# A two-helix minibinder for a clostridial DUF6017 protein

The target was a DUF6017 domain-containing protein from Clostridia, possibly just one of its domains: MKTDTMDRMDEVHSFIKDNIDYDVLLQCHPTEKMDINELVELMVETIAVKQPVIRINKYDFPYDVVRSRLEKIDFHTMEYVLECLRNNTTKVRNIRSYMLTTLYNAPVTCSNYYKAEVNHDFYGK

The starting binder had 64 residues: NKEKLKILIKLYPIASEAYKEFHKAYENSSDSEIKEKLESIVDELFKIKYVLYKLIKEAIKEQQ

A model of the two together, with the target as the first chain:
């Protein structure tokens, strides 16, 4: 039993799905299953493959910075990301790059979207 | 059990859409008095969304 890559992929899958309350997300957004699954797979690949430098839009970021951002994504952050994807009317030449950029920026942008005090009251435990 | 979850799943998108529309109105408002009142409404709608989310999470766990 020497499948360290598969074990890591499974661990990251479980971790991401727990962070975002995946089962709840699917129930609340049944018409967006494909988008949700694509976002989950992108986060899992990014975290599990461990490329030392990851390009986000025009800039390169260290793996640890990108991982730290993606690990903060929760249920409400995912809903914000889905809204961003839904509202994007521009043509996107690289949908994978757009999705990764949106995920990377979401923890900061979503916190500004929801009040910080409310987030502390409901998430701080 | 299943009936509780069905009710909650029907209610969640209603609350979510209301939150979204009032947040949009808040962002677009230039009148400071109206903006302040919209902010209060948005805060209450977020609390409603959050309660529904927690209830749905609990209902899903009860089925397992």
């Amino acid at each position: 039993m020497k499948t360290d890559t598969m074990d890591r992929m499974d661990e990251v899958h479980s971790f991401i799905k727990d962070n975002i309350d995946y089962d709840v997300l699917l129930q609340c957004h049944p018409t967006e299953k494909m988008d949700i699954n694509e976002l989950v797979e992108l986060m899992v690949e990014t975290i599990a493959v461990k490329q030392p430098v990851i390009r986000i839009n025009k800039y390169d970021f260290p793996y640890d910075v990108v991982r730290s951002r993606l690990e903060k994504i929760d249920f409400h952050t995912m809903e914000y990301v889905l809204e961003c994807l839904r509202n994007n009317t521009t043509k996107v030449r690289n949908i994978r790059s757009y999705m990764l950029t949106t995920l990377y920026n979401a923890p900061v942008t979503c916190s500004n979207y929801y009040k910080a005090e409310v987030n502390h009251d409901f998430y701080g435990k | 059990n299943k009936e509780k979850l069905k009710i909650l799943i029907k209610l969640y998108p209603i609350a979510s859409e209301a939150y979204k529309e009032f947040h949009k109105a808040y962002e677009n408002s230039s009148d400071s008095e109206i903006k302040e009142k919209l902010e209060s409404i948005v805060d209450e709608l977020f609390k409603i969304k959050y309660v529904l989310y927690k209830l749905i999470k609990e209902a899903i766990k009860e089925q397992q």

In the starting model, the binder's two helices covered a largely helical site around the target's Val24, Cys28, Phe75 and Glu79, and reached a segment running from Tyr113 to Phe122. All structures were computed, so every binding effect is a prediction, not a measurement.

Each mutant was compared with the parent sequence, meaning the best design up to that point. Replacements always refer to the binder, and each contact pairs a binder residue with its partners on the target.

## The central patch and its charged flanks

We began with Y12L, H23Q, F46V and K57R. Binder Tyr12 had rested against the target's Cys28, Phe75 and Glu79, hydrogen-bonding to Glu79. His23 had met Tyr113, Phe46 had met Tyr114, Val118 and Phe122, and Lys57 had paired with Asp21. The predicted loss was large, and no reliable pose emerged. Removing three rings at once probably cost too much packing.

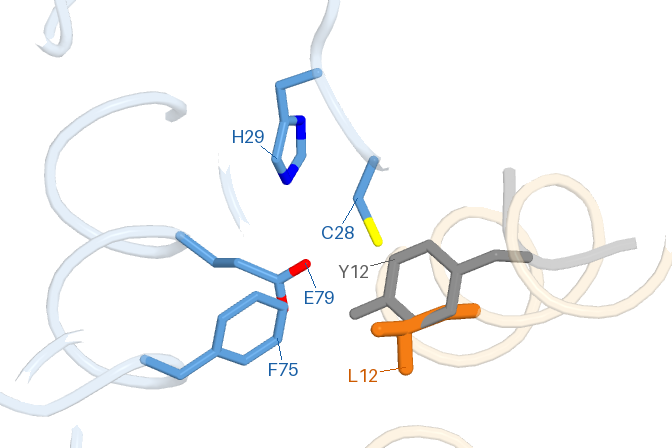
Y12L beside the target's Cys28, Phe75 and Glu79, with the old side chain gray, the new one orange and target residues blue. These views use one predicted model apiece and draw its polar contacts as dashes; only those that persist from model to model count as bonds in the text.

Next came K20E, E39K, D43E and I60V. Binder Lys20 had paired with the target's Glu83 while sitting near the like-charged Arg86. Glu39 and Asp43 had paired with Lys115, and Ile60 had covered Asp23, Val24 and Gln27. The set was predicted to be harmless but no improvement, so the parent stayed. In a shifted pose, Glu20 bridged to Arg86, hydrogen-bonded to Asn87 and faced like charge at Glu83. Both Lys115 bridges vanished, suggesting they were dispensable or compensated.

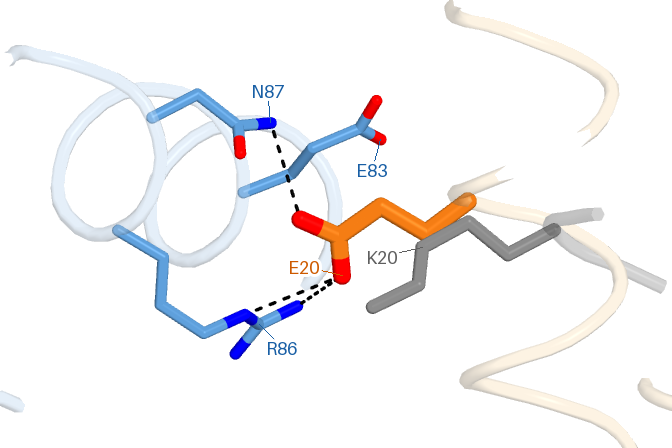
K20E with the target's Glu83, Arg86 and Asn87.

Another mutant combined Y12R, K20H, Y53H and Q64D. Besides Tyr12 and Lys20, it removed binder Tyr53, which had hydrogen-bonded to the target's Asp21 and covered Val24, Phe75 and His76, and Gln64, which had grazed Asp23. It was a far poorer predicted binder, with no trustworthy placement. Polar substitutes for both tyrosines may have suited this partly hydrophobic patch badly.

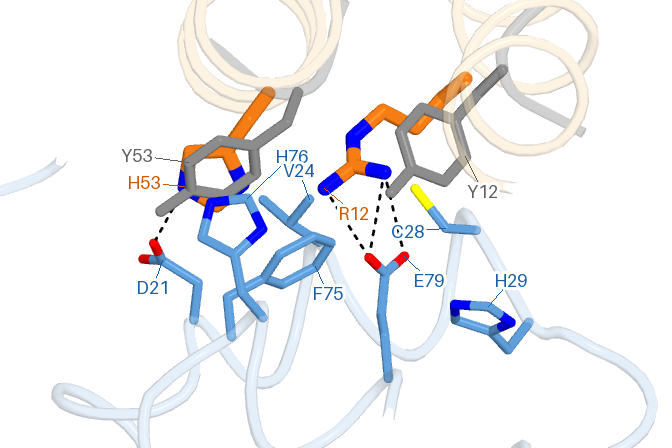
Y53H and Y12R near the target's Asp21, Val24, Cys28, Phe75, His76 and Glu79.

## His76, Gln27 and the segment around Tyr114

D43N and Y50D, both in helix 2, replaced the binder's salt bridge to target Lys115 and its ring against Phe122. The pair was expected to enhance affinity and became the parent sequence. Asn43 only brushed Tyr114, but Asp50 hydrogen-bonded to the target's His76, against which Phe46 now also settled. A short hydrogen-bond acceptor plausibly suited that histidine.

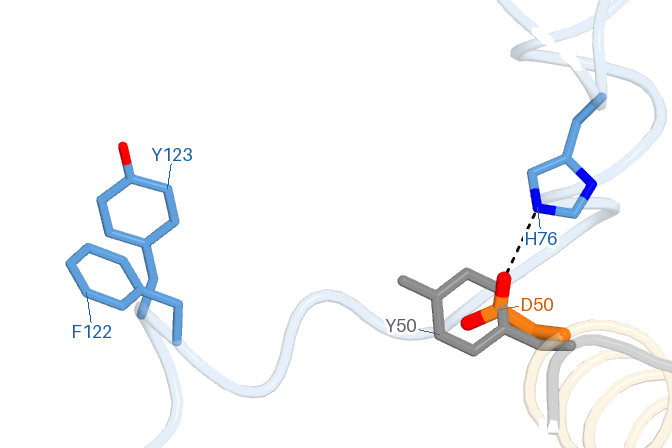
Y50D with the target's His76, Phe122 and Tyr123.

In the mutant with I9D, Y26H, E39D and I60H, the two isoleucines had lain against the target's Gln27, with Ile60 also on Val24. Binder Tyr26 and Glu39 had only skimmed the region of Ala116. The changes were predicted to be very harmful, even though Asp9 and His60 both hydrogen-bonded to Gln27. Those bonds may not have repaid the cost of taking polar groups out of water.

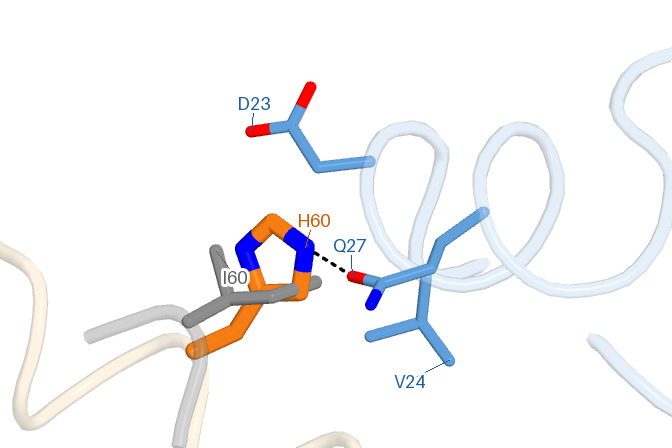
I60H with the target's Asp23, Val24 and Gln27.

K35R, N43D, K47E and D50E replaced two binder lysines without steady partners, the asparagine near target Tyr114 and the aspartate on His76. A predicted loss followed. Asp43 met His120, and Glu50 kept the hydrogen bond to His76 but not the packing. Binder Tyr19 also left Tyr113 and Lys20 stopped packing on Glu83, so the interface may have loosened broadly.

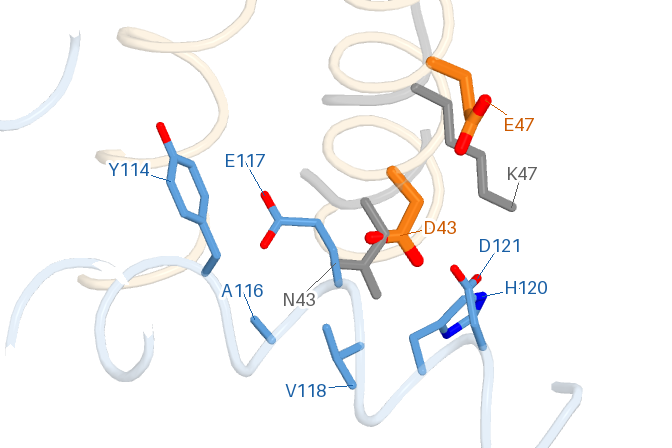
N43D and K47E near the target's Tyr114, Glu117, His120 and Asp121.

Helix 1 then received I9V, P13Q, Y19F and K24Y. Binder Ile9 had touched the target's Gln27 and Tyr19 had touched Tyr113 and Tyr114, while Pro13 and Lys24 had no steady contacts. This better predicted binder was carried forward. Val9 and Phe19 kept their partners, Gln13 approached Cys28 and Pro30, and Tyr24 remained free. Binder Glu39, Val42 and Asn43 all engaged the target's Lys115. Removing a helix-distorting proline may have helped, though it was not tested alone.

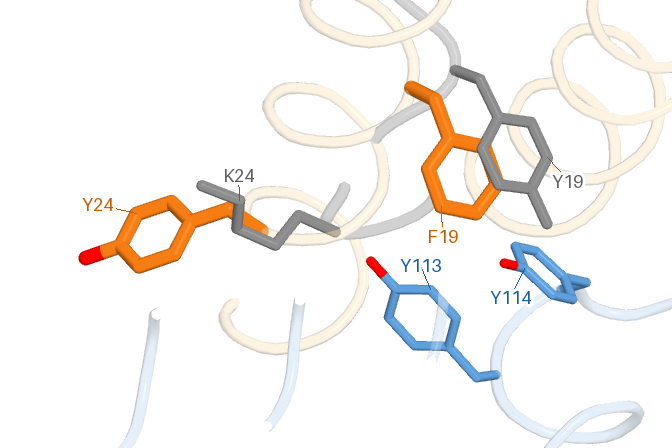
Y19F and K24Y with the target's Tyr113 and Tyr114.

We then came to D50V and V51I. Binder Asp50 had been hydrogen-bonding to the target's His76 and Tyr123, whereas Val51 had no partner. The pair was expected to reduce affinity. Val50 merely leaned on Tyr123, and Glu39 and Val42 lost their hold on Lys115. In this pose, the aspartate's hydrogen bonds were probably useful.

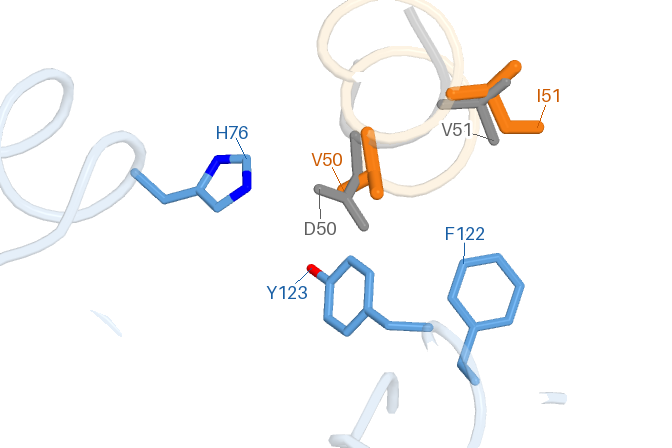
D50V and V51I near the target's His76, Phe122 and Tyr123.

K20E and I60Y altered the binder's lysine on target Glu83 and its isoleucine on Asp23, Val24 and Gln27. Here the predicted loss was large. Glu20 again traded a bridge with Glu83 for one with Arg86, Tyr60 missed Val24, and three binder residues let go of Lys115. K20E had been tolerated in different company, so the bulky tyrosine was a suspect.

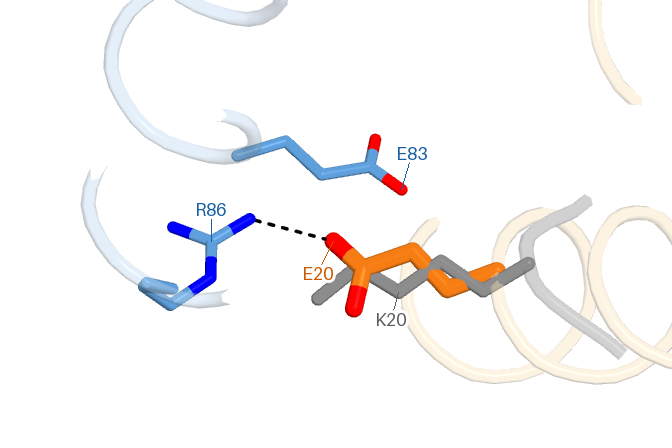
K20E between the target's Glu83 and Arg86.

H23F, K49Q, K54R and I56K came together. Binder His23 had hydrogen-bonded to the backbone of target Tyr113, Lys49 had paired with Glu79, Lys54 had grazed Tyr123, and Ile56 had sat on Val24. Affinity was expected to fall sharply, and the binder could not be placed with confidence. Losing two polar links while bringing a charge toward a valine could explain this.

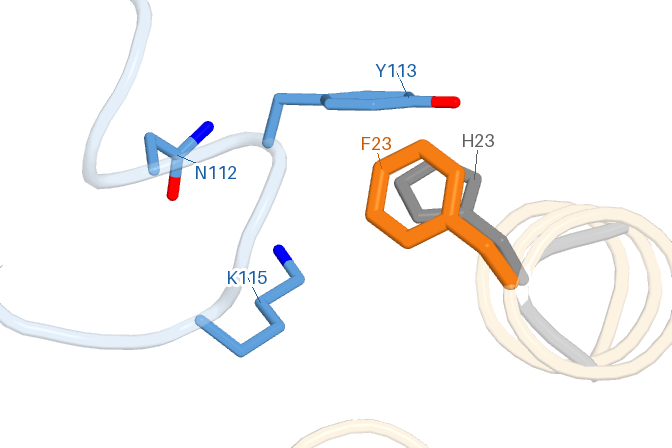
H23F, laid onto the parent's pose, beside the target's Asn112, Tyr113 and Lys115.

With F19M, E39N, N43G and K54Y, the binder gave up its ring on target Tyr113 and Tyr114, two contacts with Lys115 and a light touch on Tyr123. The result was a much poorer predicted binder. The pose shifted, Met19 retained only Tyr114, and binder Tyr26 and Val42 also left Lys115. Glycine, which favors flexibility, may have weakened helix 2 as well.

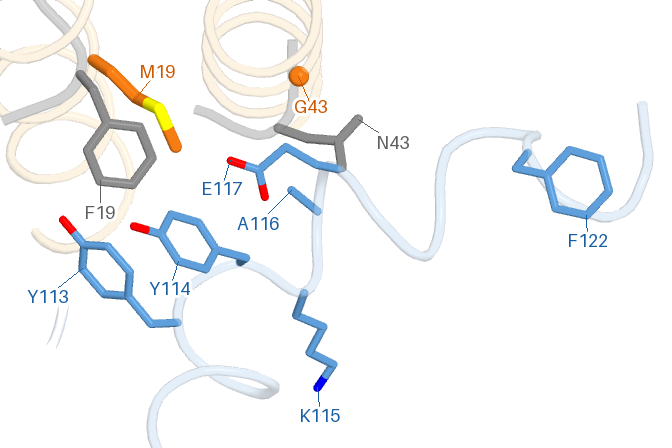
N43G and F19M with the target's Tyr113, Tyr114, Lys115 and Glu117.

The following mutant carried F46Y, I56T, K57R and Q64R. Binder Phe46 had nestled among the target's His76, Tyr114, Ala116 and Val118. Ile56 had met Val24, Lys57 had paired with Asp21, and Gln64 had skimmed Asp23. The set was predicted to be harmful. Arg57 kept its bridge and Arg64 added one to Asp23, but Tyr46 held only Tyr114 and Thr56 scarcely reached Val24. Lost nonpolar packing apparently outweighed the added bridge.

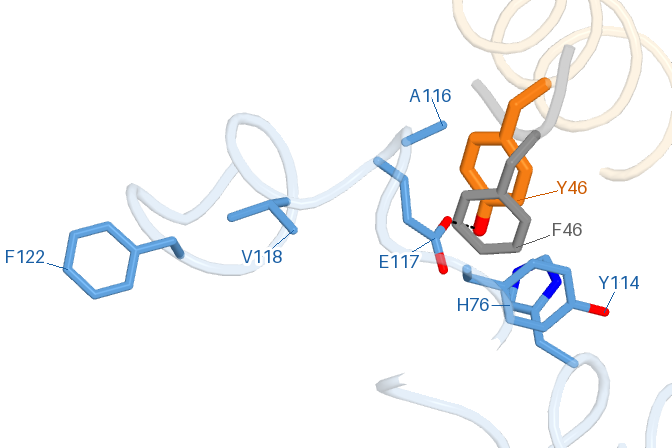
F46Y among the target's His76, Tyr114, Ala116 and Val118.

## The face bearing Glu79, Glu83 and Arg86

Q13D and K20E placed acids where the binder had brushed target Cys28 and Pro30 and paired with Glu83. This was a predicted loss. Asp13 found no partner, Glu20 bridged to Arg86, and Val42 and Asn43 released Lys115. Glutamate at position 20 seemed only to swap the attracting and repelling neighbors, and it had improved none of its three mutants.

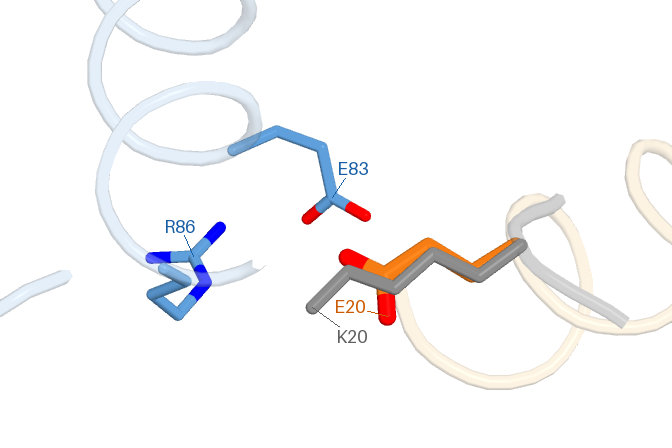
K20E next to the target's Glu83 and Arg86.

Y12H, K20L, K49E and D50H changed both binder residues bonded to target Glu79, along with the partners of Glu83 and His76. They were expected to reduce affinity greatly, and no dependable pose was found. Glu49 would have turned attraction to Glu79 into repulsion, one likely cause among several.

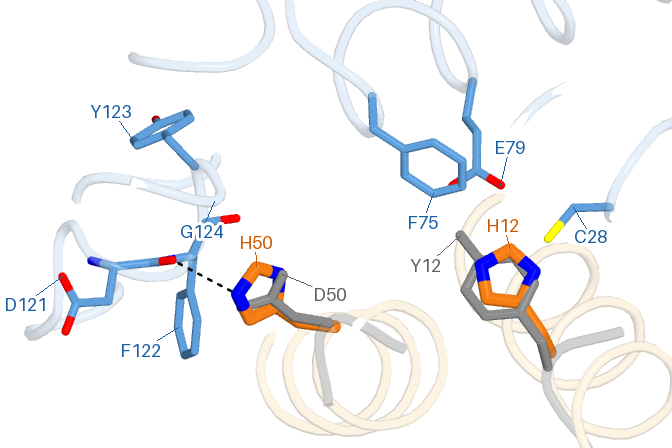
Y12H and D50H with the target's Cys28, Phe75, Glu79, Phe122 and Tyr123.

Then came L5Y, S16Y, K20Y and D50V. Binder Leu5 had grazed the target's Gln27, Ser16 had no steady contact, Lys20 had paired with Glu83, and Asp50 had bonded to His76 and Tyr123. The combination gave a predicted gain and became the parent sequence.

The pose shifted. Binder Tyr16 lay against the target's His29 and Glu79, while Tyr20 spread over Glu83, Arg86 and Asn87, hydrogen-bonding to Asn87. Gln13 bonded to the backbone of Gln27 and Glu17 paired with Arg86, although Phe19 and His23 left Tyr113. An uncharged ring can cover opposite charges without repelling either, which probably suited position 20. Tyr5 and Val50 made only faint contact, so the earlier cost of D50V was perhaps outweighed or absent in this pose.

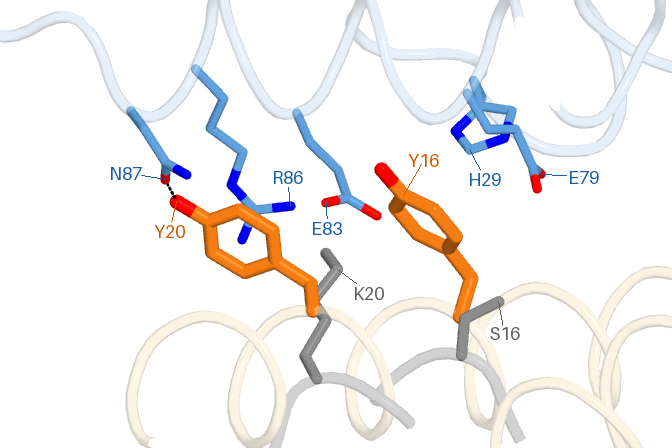
K20Y and S16Y with the target's His29, Glu79, Glu83, Arg86 and Asn87.

Q13N, Y16S, Y20K and Q63L shortened the binder's link to target Gln27, reverted the tyrosines on Glu79 and Glu83, and changed a noncontacting glutamine. This was predicted to be severely harmful. The binder adopted a different pose, with Lys20 on the target's Asp18, Ser16 near Asp21 and Asn13 unattached. Gln13 and the two rings may together have fixed the position of helix 1.

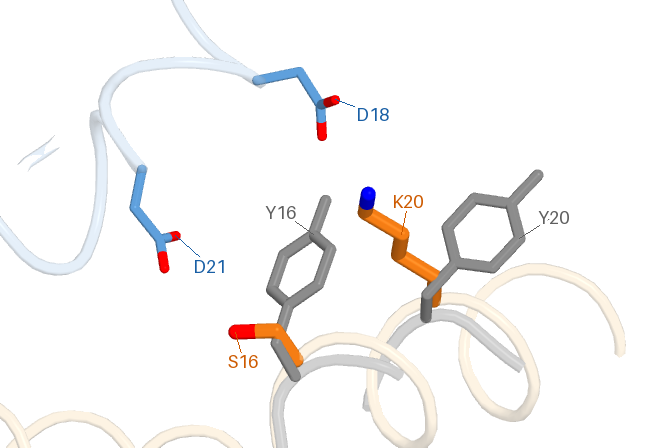
Y20K and Y16S, with the parent laid onto the new pose, near the target's Asp18 and Asp21.

Y20W and K49M replaced the binder's tyrosine across target Glu83, Arg86 and Asn87 and its salt bridge to Glu79. The mutant was a poorer predicted binder. Trp20 kept only Glu83, and Met49 hardly reached Glu79. Some contacts formed near Cys28, but binder Glu21, His23 and Tyr24 lost Arg86, Glu83 and Asn87, respectively. Both the tyrosine hydroxyl and the lysine charge may have mattered.

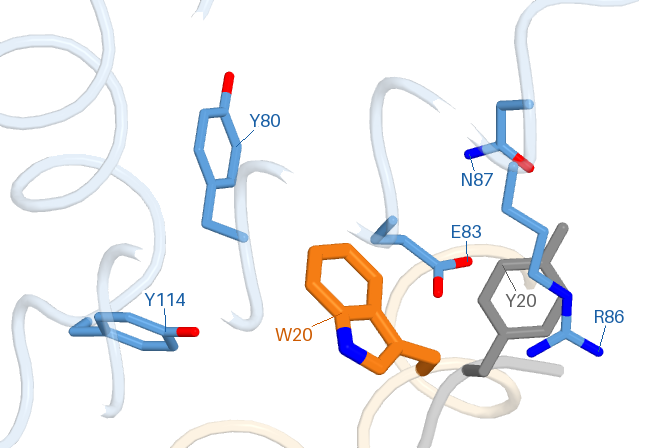
Y20W with the target's Glu83, Arg86 and Asn87.

Y16D, E17P, K49F and Y53Q removed two binder contacts with target Glu79, a bridge to Arg86 and the ring between Asp21 and Phe75. A large predicted loss resulted, without a credible pose. An acid facing Glu79, a mid-helix proline and lost aromatic packing were all plausible causes.

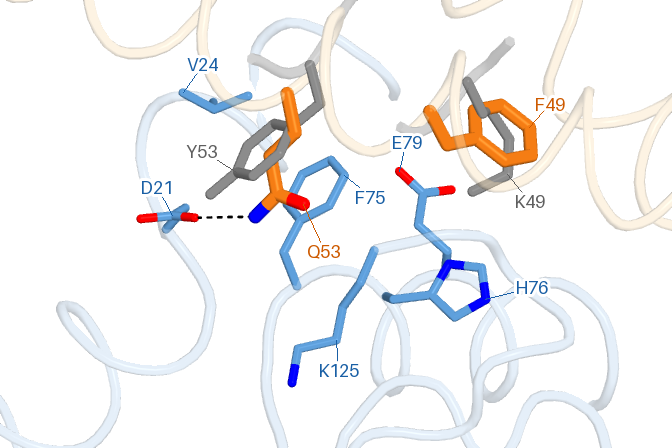
Y53Q and K49F near the target's Asp21, Val24, Phe75, His76 and Glu79.

Y5D and E17F replaced the binder's light contact with target Gln27 and its salt bridge with Arg86. Affinity was expected to drop steeply. The pose shifted, Asp5 had no partner, Phe17 only skimmed Glu83 and Arg86, and Tyr20 slipped off Arg86. The bridge may have steadied its neighbors, though the contacts did not fully explain so large an effect.

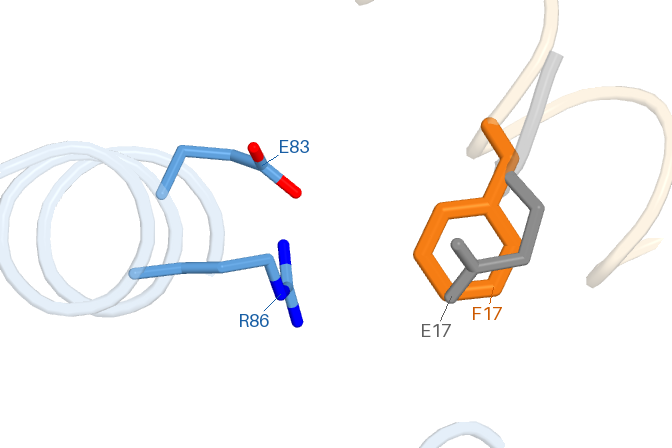
E17F beside the target's Glu83 and Arg86.

## The complex as a whole

The best design was the mutant that added L5Y, S16Y, K20Y and D50V to the inherited I9V, P13Q, Y19F, K24Y and D43N: NKEKYKILVKLYQIAYEAFYEFHYAYENSSDSEIKEKLESIVNELFKIKVVLYKLIKEAIKEQQ

It was a far better predicted binder than the starting design, with a confidently modeled interface.

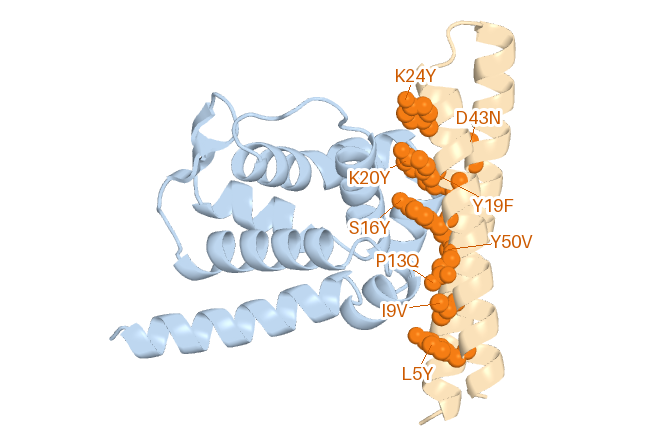
The final complex, with the target pale blue, the binder pale orange and side chains that differ from the start as orange spheres.

Since replacements always came in groups, the lessons for single positions remained inferences. The predictions favored binder tyrosines at 12 and 53 over the target's patch around Val24, Cys28 and Phe75, with hydrogen bonds to Glu79 and Asp21. They favored two more at 16 and 20, covering the target's His29, Glu79, Glu83, Arg86 and Asn87, and a phenylalanine at 46 against Tyr114.

Around those rings, the preferred binder had lysines at 49 and 57 for the target's Glu79 and Asp21, glutamates at 17 and 21 for Arg86, and a glutamine at 13 reaching the backbone of Gln27. Aliphatic side chains were favored at 9, 56 and 60, while the preference at 50 seemed to depend on the pose. The predictions argued against acids facing Glu79 or Glu83, proline or glycine within the helices, and trading away nonpolar packing for an extra polar bond.